# Tuning a nanobody against ferrous iron transport protein A

The surface this nanobody covers on bacterial ferrous iron transport protein A is built mostly from beta strands, edged by loops and a short helical stretch. It mixes aromatic and aliphatic side chains with a few charged ones.

Target sequence: MPEPSDATLGQLRGKQVVVRLRTADPDRTWDLNAELASNDHTWLQLRNPRAGQRTFAVRRDMVVDIEPGKSAAGAVAG

Starting nanobody: QVQLQESGGGLVQPGGSLRLSCAASGTIFENALMGWYRQAPGKERELVASILGEDITKYAESVEGRFTISRDNVKNTLYLQMNSLKPEDTAMYYCRDLMKDSWGQGTQVTVSS

Here is the predicted structure of the unmutated complex.
Amino acid sequence: MPEPSDATLGQLRGKQVVVRLRTADPDRTWDLNAELASNDHTWLQLRNPRAGQRTFAVRRDMVVDIEPGKSAAGAVAG
Amino acid sequence: QVQLQESGGGLVQPGGSLRLSCAASGTIFENALMGWYRQAPGKERELVASILGEDITKYAESVEGRFTISRDNVKNTLYLQMNSLKPEDTAMYYCRDLMKDSWGQGTQVTVSS
Repeated sequence: MPEPSDATLGQLRGKQVVVRLRTADPDRTWDLNAELASNDHTWLQLRNPRAGQRTFAVRRDMVVDIEPGKSAAGAVAG
Repeated sequence: QVQLQESGGGLVQPGGSLRLSCAASGTIFENALMGWYRQAPGKERELVASILGEDITKYAESVEGRFTISRDNVKNTLYLQMNSLKPEDTAMYYCRDLMKDSWGQGTQVTVSS
């Protein structure tokens, strides 16, 4: 699948997302939940709420899919 | 280019612990998506633990609560702490950069009474 478009990333900026990362294993992605804090043409900056306000970077070309995550109302505390 | 070398395997009794290490040589380890796989005789390799960056981790259901993946960016080393080991954990363990087709040589873990 192609990497996400600028339009898609613009719509999702500031929101909780599910990011699906490419792996070298066939038909396997590595998925994570995070907030999309910002992006440019090379990097996504993601935020994991459990790690405070710290962001971490993921290369845009590692991303095979990104979509809206669950709302805060849908989250289940464990 | 990055080369990976596992160590720390061995023979241990059920309930015991081992810490596996994966030394990476080469340029970059930071922000890599790294993982530990295992392969028991007659079975396919399975991903048992993975880590993105410093602390975003995932575990297979069969090892969750017992295994802990971590890394040391100064030593460029990935770790797998294995506690409460069971005979089912017996396998060859491999570290890997999940974004690349780079594998270590493997280290044998044997859990036997």

Every structure and outcome here is a computed prediction, with no affinity measurement behind it. Residues are numbered sequentially along each chain, not by an antibody scheme.

At the start, binder Leu33 in CDR1 and Ser50, Leu52 and Lys58 in CDR2 gather around target Trp30. Salt bridges join binder Asp55 to target Arg54, and binder Arg96 in CDR3 to target Asp25. Each step makes one or two replacements in the best design so far.

## Step 1: Ile56Trp

Q: What does Ile56Trp do in the binder's CDR2?

A: The predicted effect is positive. Isoleucine rests against target Phe56 alone. Tryptophan keeps that contact, adds target Trp30, Leu32, Ala34, Leu46, Arg47 and Asn48, and hydrogen-bonds to the backbone of target Asn33. Its broad ring probably covers surface that isoleucine cannot reach. Nearby, binder Glu54 gains a salt bridge to target Arg54, and binder Asp55 engages target Asn48 and Ala51. The replacement is kept.

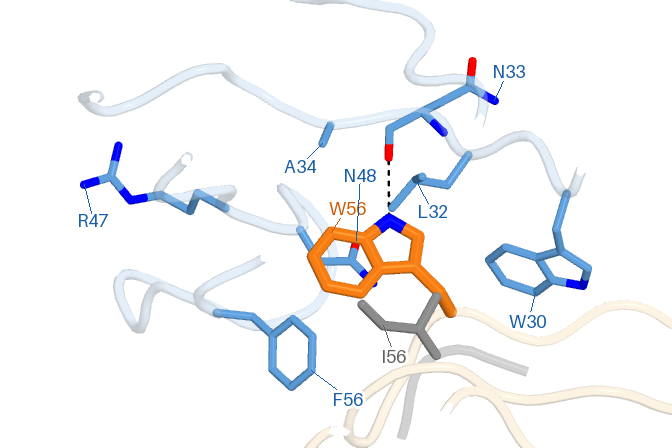
Ile56Trp beside target Trp30, Asn33 and Phe56, with the old side chain gray, the new one orange and target residues blue. Dashes in these pictures mark polar contacts in a single prediction; the text follows the consensus of the predictions, so the two can differ.

## Step 2: Leu52Gly and Lys100Arg

Q: How does Leu52Gly in CDR2 fare with Lys100Arg in CDR3?

A: The pair comes out far behind in the prediction and is dropped. Binder Leu52 lies against target Trp30 and Phe56, while binder Lys100 only grazes target Ala24. The variant cannot be placed reliably on the target. Losing leucine's hydrophobic side chain is the likelier cause, though the two replacements are not separated.

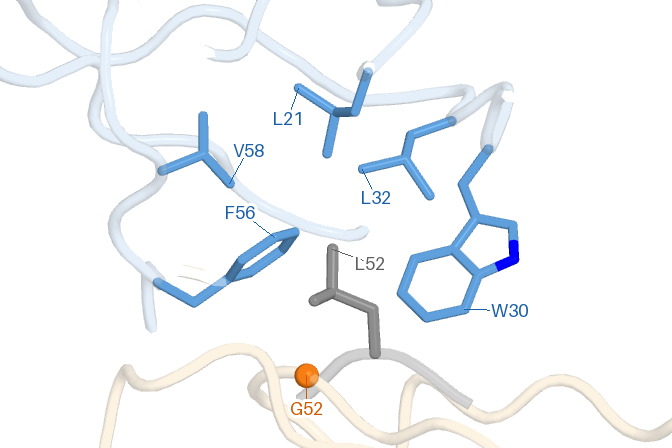
Leu52Gly near target Leu21, Trp30 and Phe56.

## Step 3: Leu33Pro and Glu54Pro

Q: What follows from two prolines, Leu33Pro and Glu54Pro?

A: The predicted effect is strongly negative, so neither stays. Binder Pro33 still meets target Trp30, while binder Pro54 trades the salt bridge with target Arg54 for contact with target Phe56. Contacts elsewhere are both gained and lost. Proline restricts the backbone and may strain either loop.

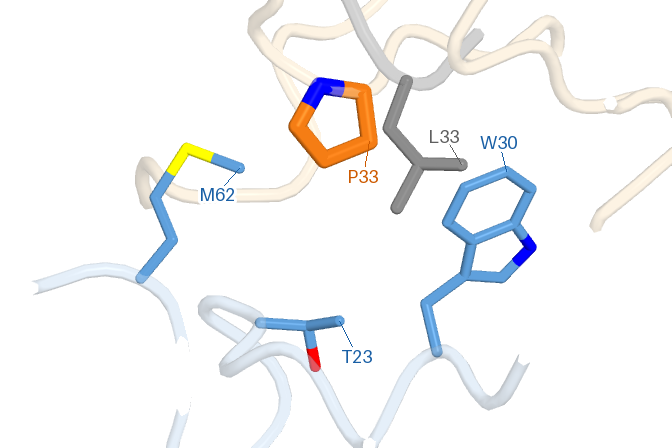
Leu33Pro with target Thr23, Trp30 and Met62.

## Step 4: Gly53Ala and Glu54Met

Q: Where do the CDR2 neighbors Gly53Ala and Glu54Met leave the design?

A: It comes out behind in the prediction, and both are discarded. Alanine settles against target Phe56, which glycine hardly reaches, but methionine gives up the salt bridge to target Arg54 and finds no lasting partner. Binder Met99 also loses target Leu21. These losses may outweigh the added packing.

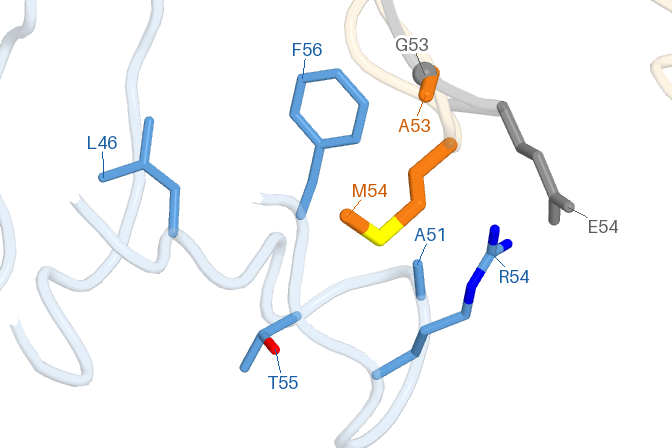
Gly53Ala and Glu54Met near target Arg54 and Phe56.

## Step 5: Gly53Ser and Met99Tyr

Q: What about Gly53Ser in CDR2 with Met99Tyr in CDR3?

A: This pair comes out ahead in the prediction, and both carry forward. Serine makes firmer contact with target Phe56 than glycine does. Tyrosine lies against target Arg22 and Met62, where methionine meets target Leu21 and Met62; aromatic rings often pair well with arginine.

Elsewhere, binder Asn31 gains a hydrogen bond to the backbone of target Ala57, and binder Leu52 and Asp101 reach target Leu21 and Ala24, respectively. Neither replacement can take sole credit.

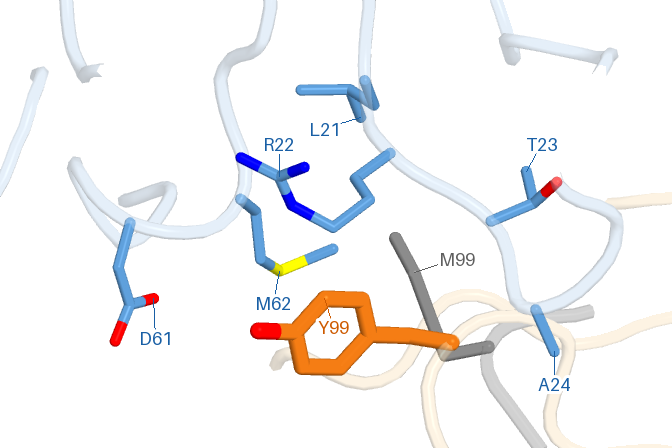
Met99Tyr among target Leu21, Arg22 and Met62.

## Step 6: Asn31His and Glu54Asp

Q: What happens with Asn31His in CDR1 and Glu54Asp in CDR2?

A: The predicted effect is roughly neutral, and the best design so far stands. Histidine keeps asparagine's contact with target Trp43 and its hydrogen bond to the backbone of target Ala57, and adds packing against that alanine. The shorter aspartate loses the salt bridge to target Arg54. A gain and a loss may be cancelling.

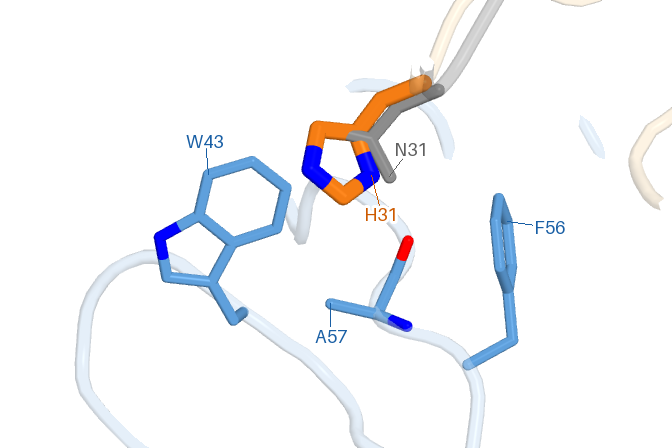
Asn31His beside target Trp43 and Ala57.

## Step 7: Arg96Phe

Q: How does the binder respond to Arg96Phe in CDR3?

A: It falls far behind in the prediction, so arginine stays. Arginine forms a salt bridge with target Asp25, whereas phenylalanine makes no consistent contact with the target. With only one residue changed, this points to the charge pair as an important anchor.

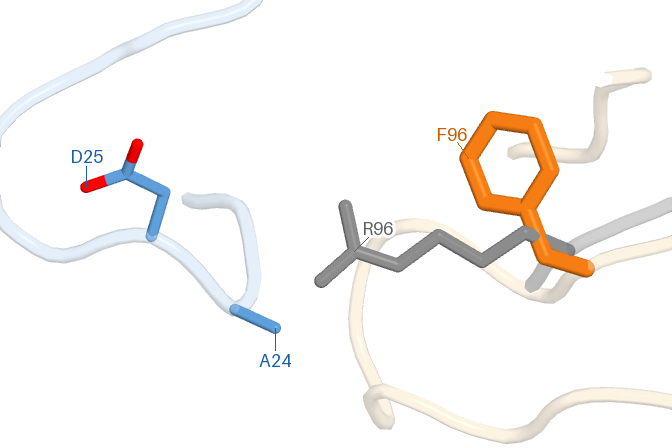
Arg96Phe near target Ala24 and Asp25.

## Step 8: Leu33Met and Leu52Val

Q: What comes of two hydrophobic exchanges, Leu33Met and Leu52Val?

A: The predicted effect is strongly negative, and the leucines remain. Both touch target Trp30, and binder Leu52 also meets target Leu21, Leu32 and Phe56. The variant yields no dependable model of the complex, which suggests that shape matters here as well as hydrophobicity.

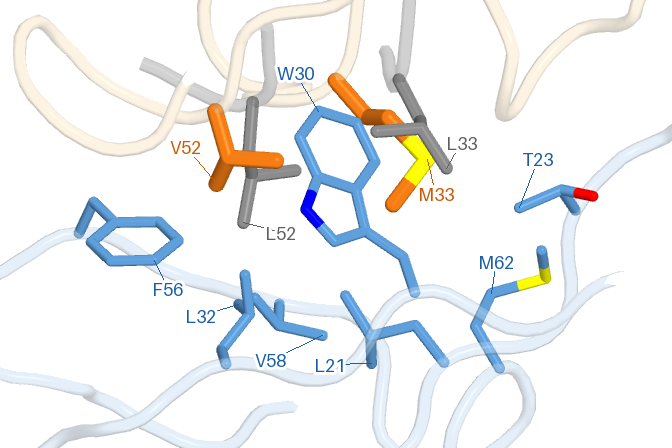
Leu33Met and Leu52Val around target Leu21, Trp30 and Phe56.

## Step 9: Ile28Asp and Asn31His

Q: How do Ile28Asp and Asn31His work together in CDR1?

A: They come out ahead in the prediction, and both are kept. Isoleucine has no stable target contact, and aspartate only brushes target Trp43. Histidine rests against target Trp43 and Ala57, without asparagine's hydrogen bond to the target backbone. These contacts do not clearly explain the gain. Histidine's packing may help, as may a polar residue at a possibly exposed position.

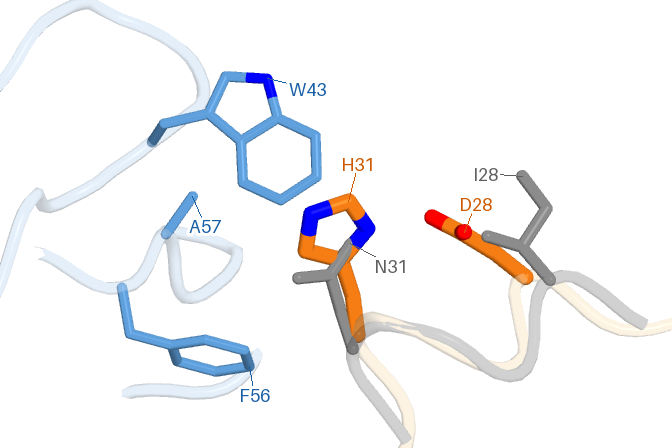
Ile28Asp and Asn31His with target Trp43 and Ala57.

## Step 10: Ser50Asp and Leu52Phe

Q: What is the effect of Ser50Asp with Leu52Phe in CDR2?

A: It is strongly negative in the prediction, and neither is adopted. Aspartate preserves serine's hydrogen bond and packing with target Trp30. Phenylalanine keeps target Leu21 and Trp30 but exchanges target Phe56 for Leu32 and Val58. The contacts alone hardly account for so large a drop; a partly buried charge or an oversized ring could be responsible.

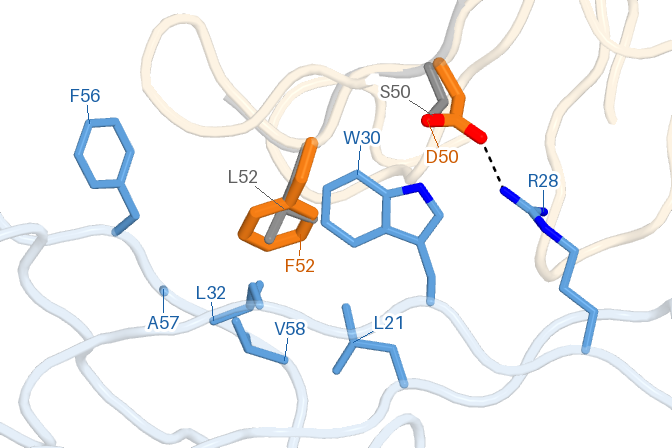
Ser50Asp and Leu52Phe near target Trp30, Phe56 and Val58.

## Step 11: Leu33Phe

Q: What does Leu33Phe bring to CDR1?

A: The design comes out far behind in the prediction and is set aside. Leucine touches only target Trp30, while phenylalanine also reaches target Leu21, Thr23 and Met62. However, binder Ser50 loses its hydrogen bond to target Trp30, and binder Lys58 loses its bond to the backbone of target Asp31. The bulkier ring may disturb the neighboring fit.

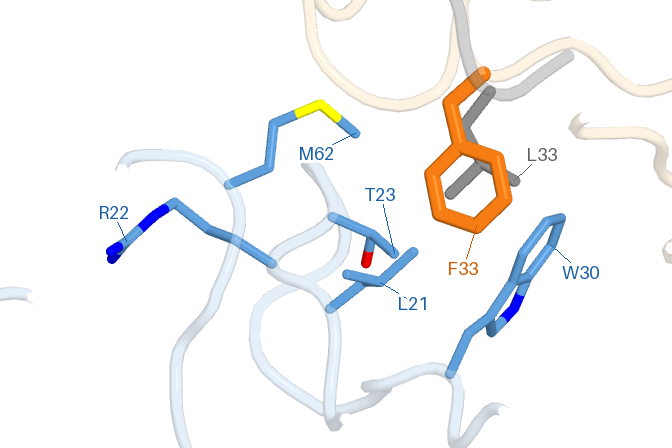
Leu33Phe among target Leu21, Thr23, Trp30 and Met62.

## Step 12: Leu33Asp

Q: And Leu33Asp, a small acid at the same position?

A: Its predicted effect is strongly negative, so leucine is retained. The variant has no trustworthy placement on the target. Aspartate would put a charge where leucine lies against target Trp30, probably a poor match for that largely nonpolar ring.

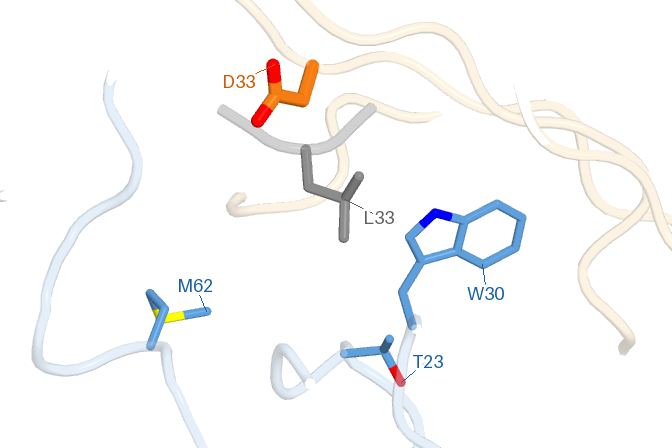
Leu33Asp beside target Thr23, Trp30 and Met62.

## Step 13: Leu52Glu

Q: How does Leu52Glu fare in CDR2?

A: It lands far behind in the prediction and is dropped. Leucine sits among target Leu21, Trp30 and Phe56, and with glutamate no reliable binding arrangement emerges. Stripping water from a carboxylate to fit this hydrophobic patch is likely to be costly.

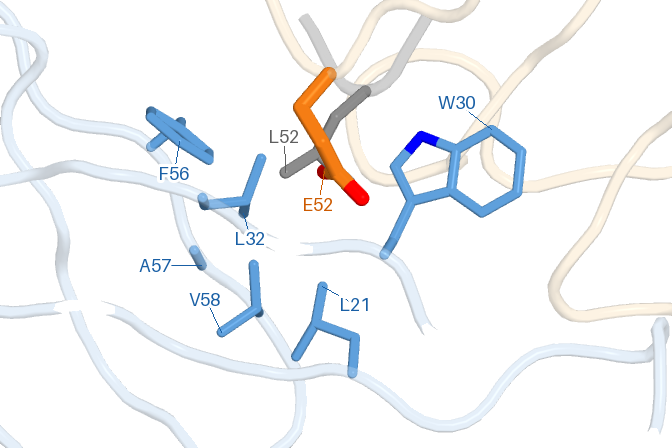
Leu52Glu with target Leu21, Trp30 and Phe56.

## Step 14: Trp56Ile and Tyr99Met

Q: What if Trp56Ile and Tyr99Met restore two starting residues?

A: The predicted effect is negative, and both aromatics stay. Isoleucine holds on to target Trp30, Asn48 and Phe56, but loses tryptophan's wider reach and its hydrogen bond to target Asn33. Methionine meets target Arg22 and Met62 just as tyrosine does. Together with step 1, this suggests that the missing tryptophan contributes to the decline.

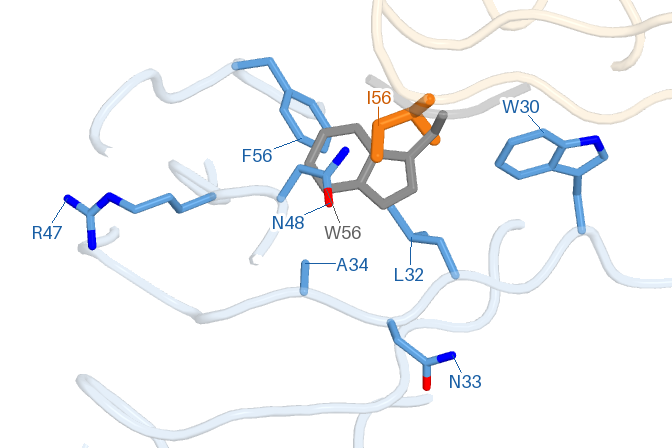
Trp56Ile near target Trp30, Asn33, Asn48 and Phe56.

## Step 15: Leu33Met

Q: What does Leu33Met do on its own?

A: It comes out far behind in the prediction and is not kept. Methionine extends beyond target Trp30 to target Leu21, Thr23 and Met62. Meanwhile, binder Ser50 loses its hydrogen bond to target Trp30, and binder Trp56 loses its hold on target Asn33 and Leu46. As with phenylalanine, extra reach seems to come at the expense of CDR2.

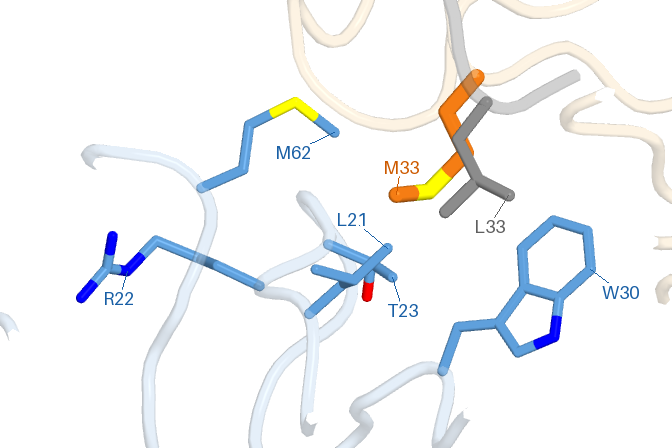
Leu33Met among target Leu21, Thr23, Trp30 and Met62.

## Step 16: Ser53Arg and Tyr99Leu

Q: Where do Ser53Arg in CDR2 and Tyr99Leu in CDR3 lead?

A: The predicted effect is strongly negative, and both are discarded. The direct partners are unchanged: target Phe56 for arginine, and target Arg22 and Met62 for leucine. But binder Asp55 loses its salt bridge to target Arg54, and binder Asp101 leaves target Ala24. The added positive charge may upset the nearby charge pairing, though the leucine could also contribute.

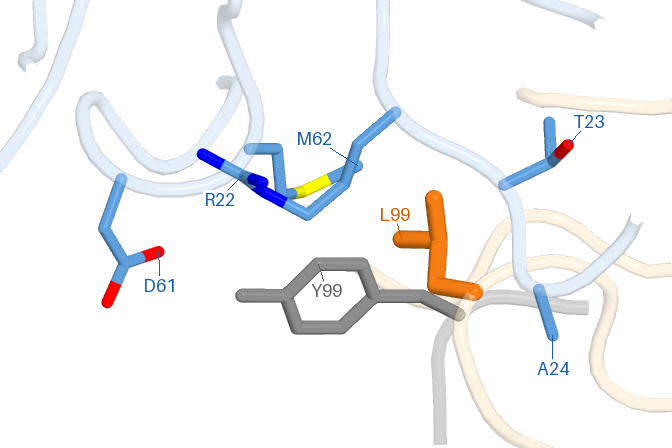
Tyr99Leu beside target Arg22, Ala24 and Met62.

## The resulting design

The overall best is the design from step 9, which comes out far ahead of the start in the prediction. It carries Ile28Asp, Asn31His, Gly53Ser, Ile56Trp and Met99Tyr.

Final sequence: QVQLQESGGGLVQPGGSLRLSCAASGTDFEHALMGWYRQAPGKERELVASILSEDWTKYAESVEGRFTISRDNVKNTLYLQMNSLKPEDTAMYYCRDLYKDSWGQGTQVTVSS

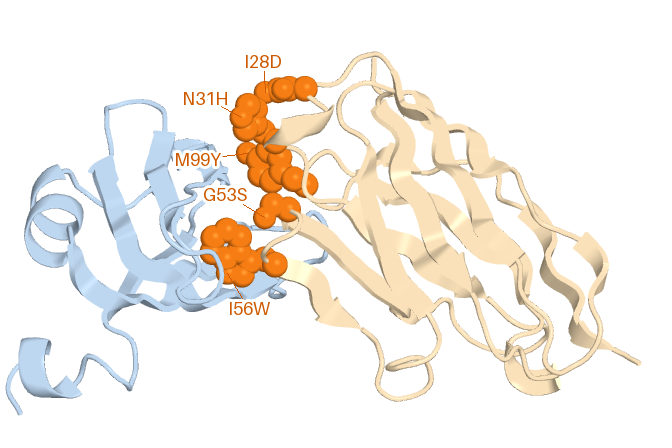
The whole final complex, with the target pale blue, the binder pale orange and side chains that differ from the start as orange spheres.

## What this target wants from a binder

The predictions favor a closely fitted hydrophobic core around target Trp30 and Phe56. On the binder, that means leucines at 33 and 52 and a tryptophan at 56, which combines broad packing with a hydrogen bond to the target backbone. Binder Ser50 and Lys58 add hydrogen bonds beside this core.

Around it, the predictions favor complementary charges: binder Arg96 for target Asp25, and binder Glu54 and Asp55 for target Arg54. Binder Ser53 with Tyr99, and Asp28 with His31, are favored as pairs, their individual shares unresolved.

The predictions argue against acids at binder positions 33 and 52, longer or bulkier side chains at 33, and removing the charge at 96. Glycine, valine or phenylalanine at 52, proline at 33 or 54, and arginine at 53 also deserve caution, though each appears only alongside another replacement. On this surface, extra contacts seem to help most when the existing hydrogen bonds and salt bridges around the core survive.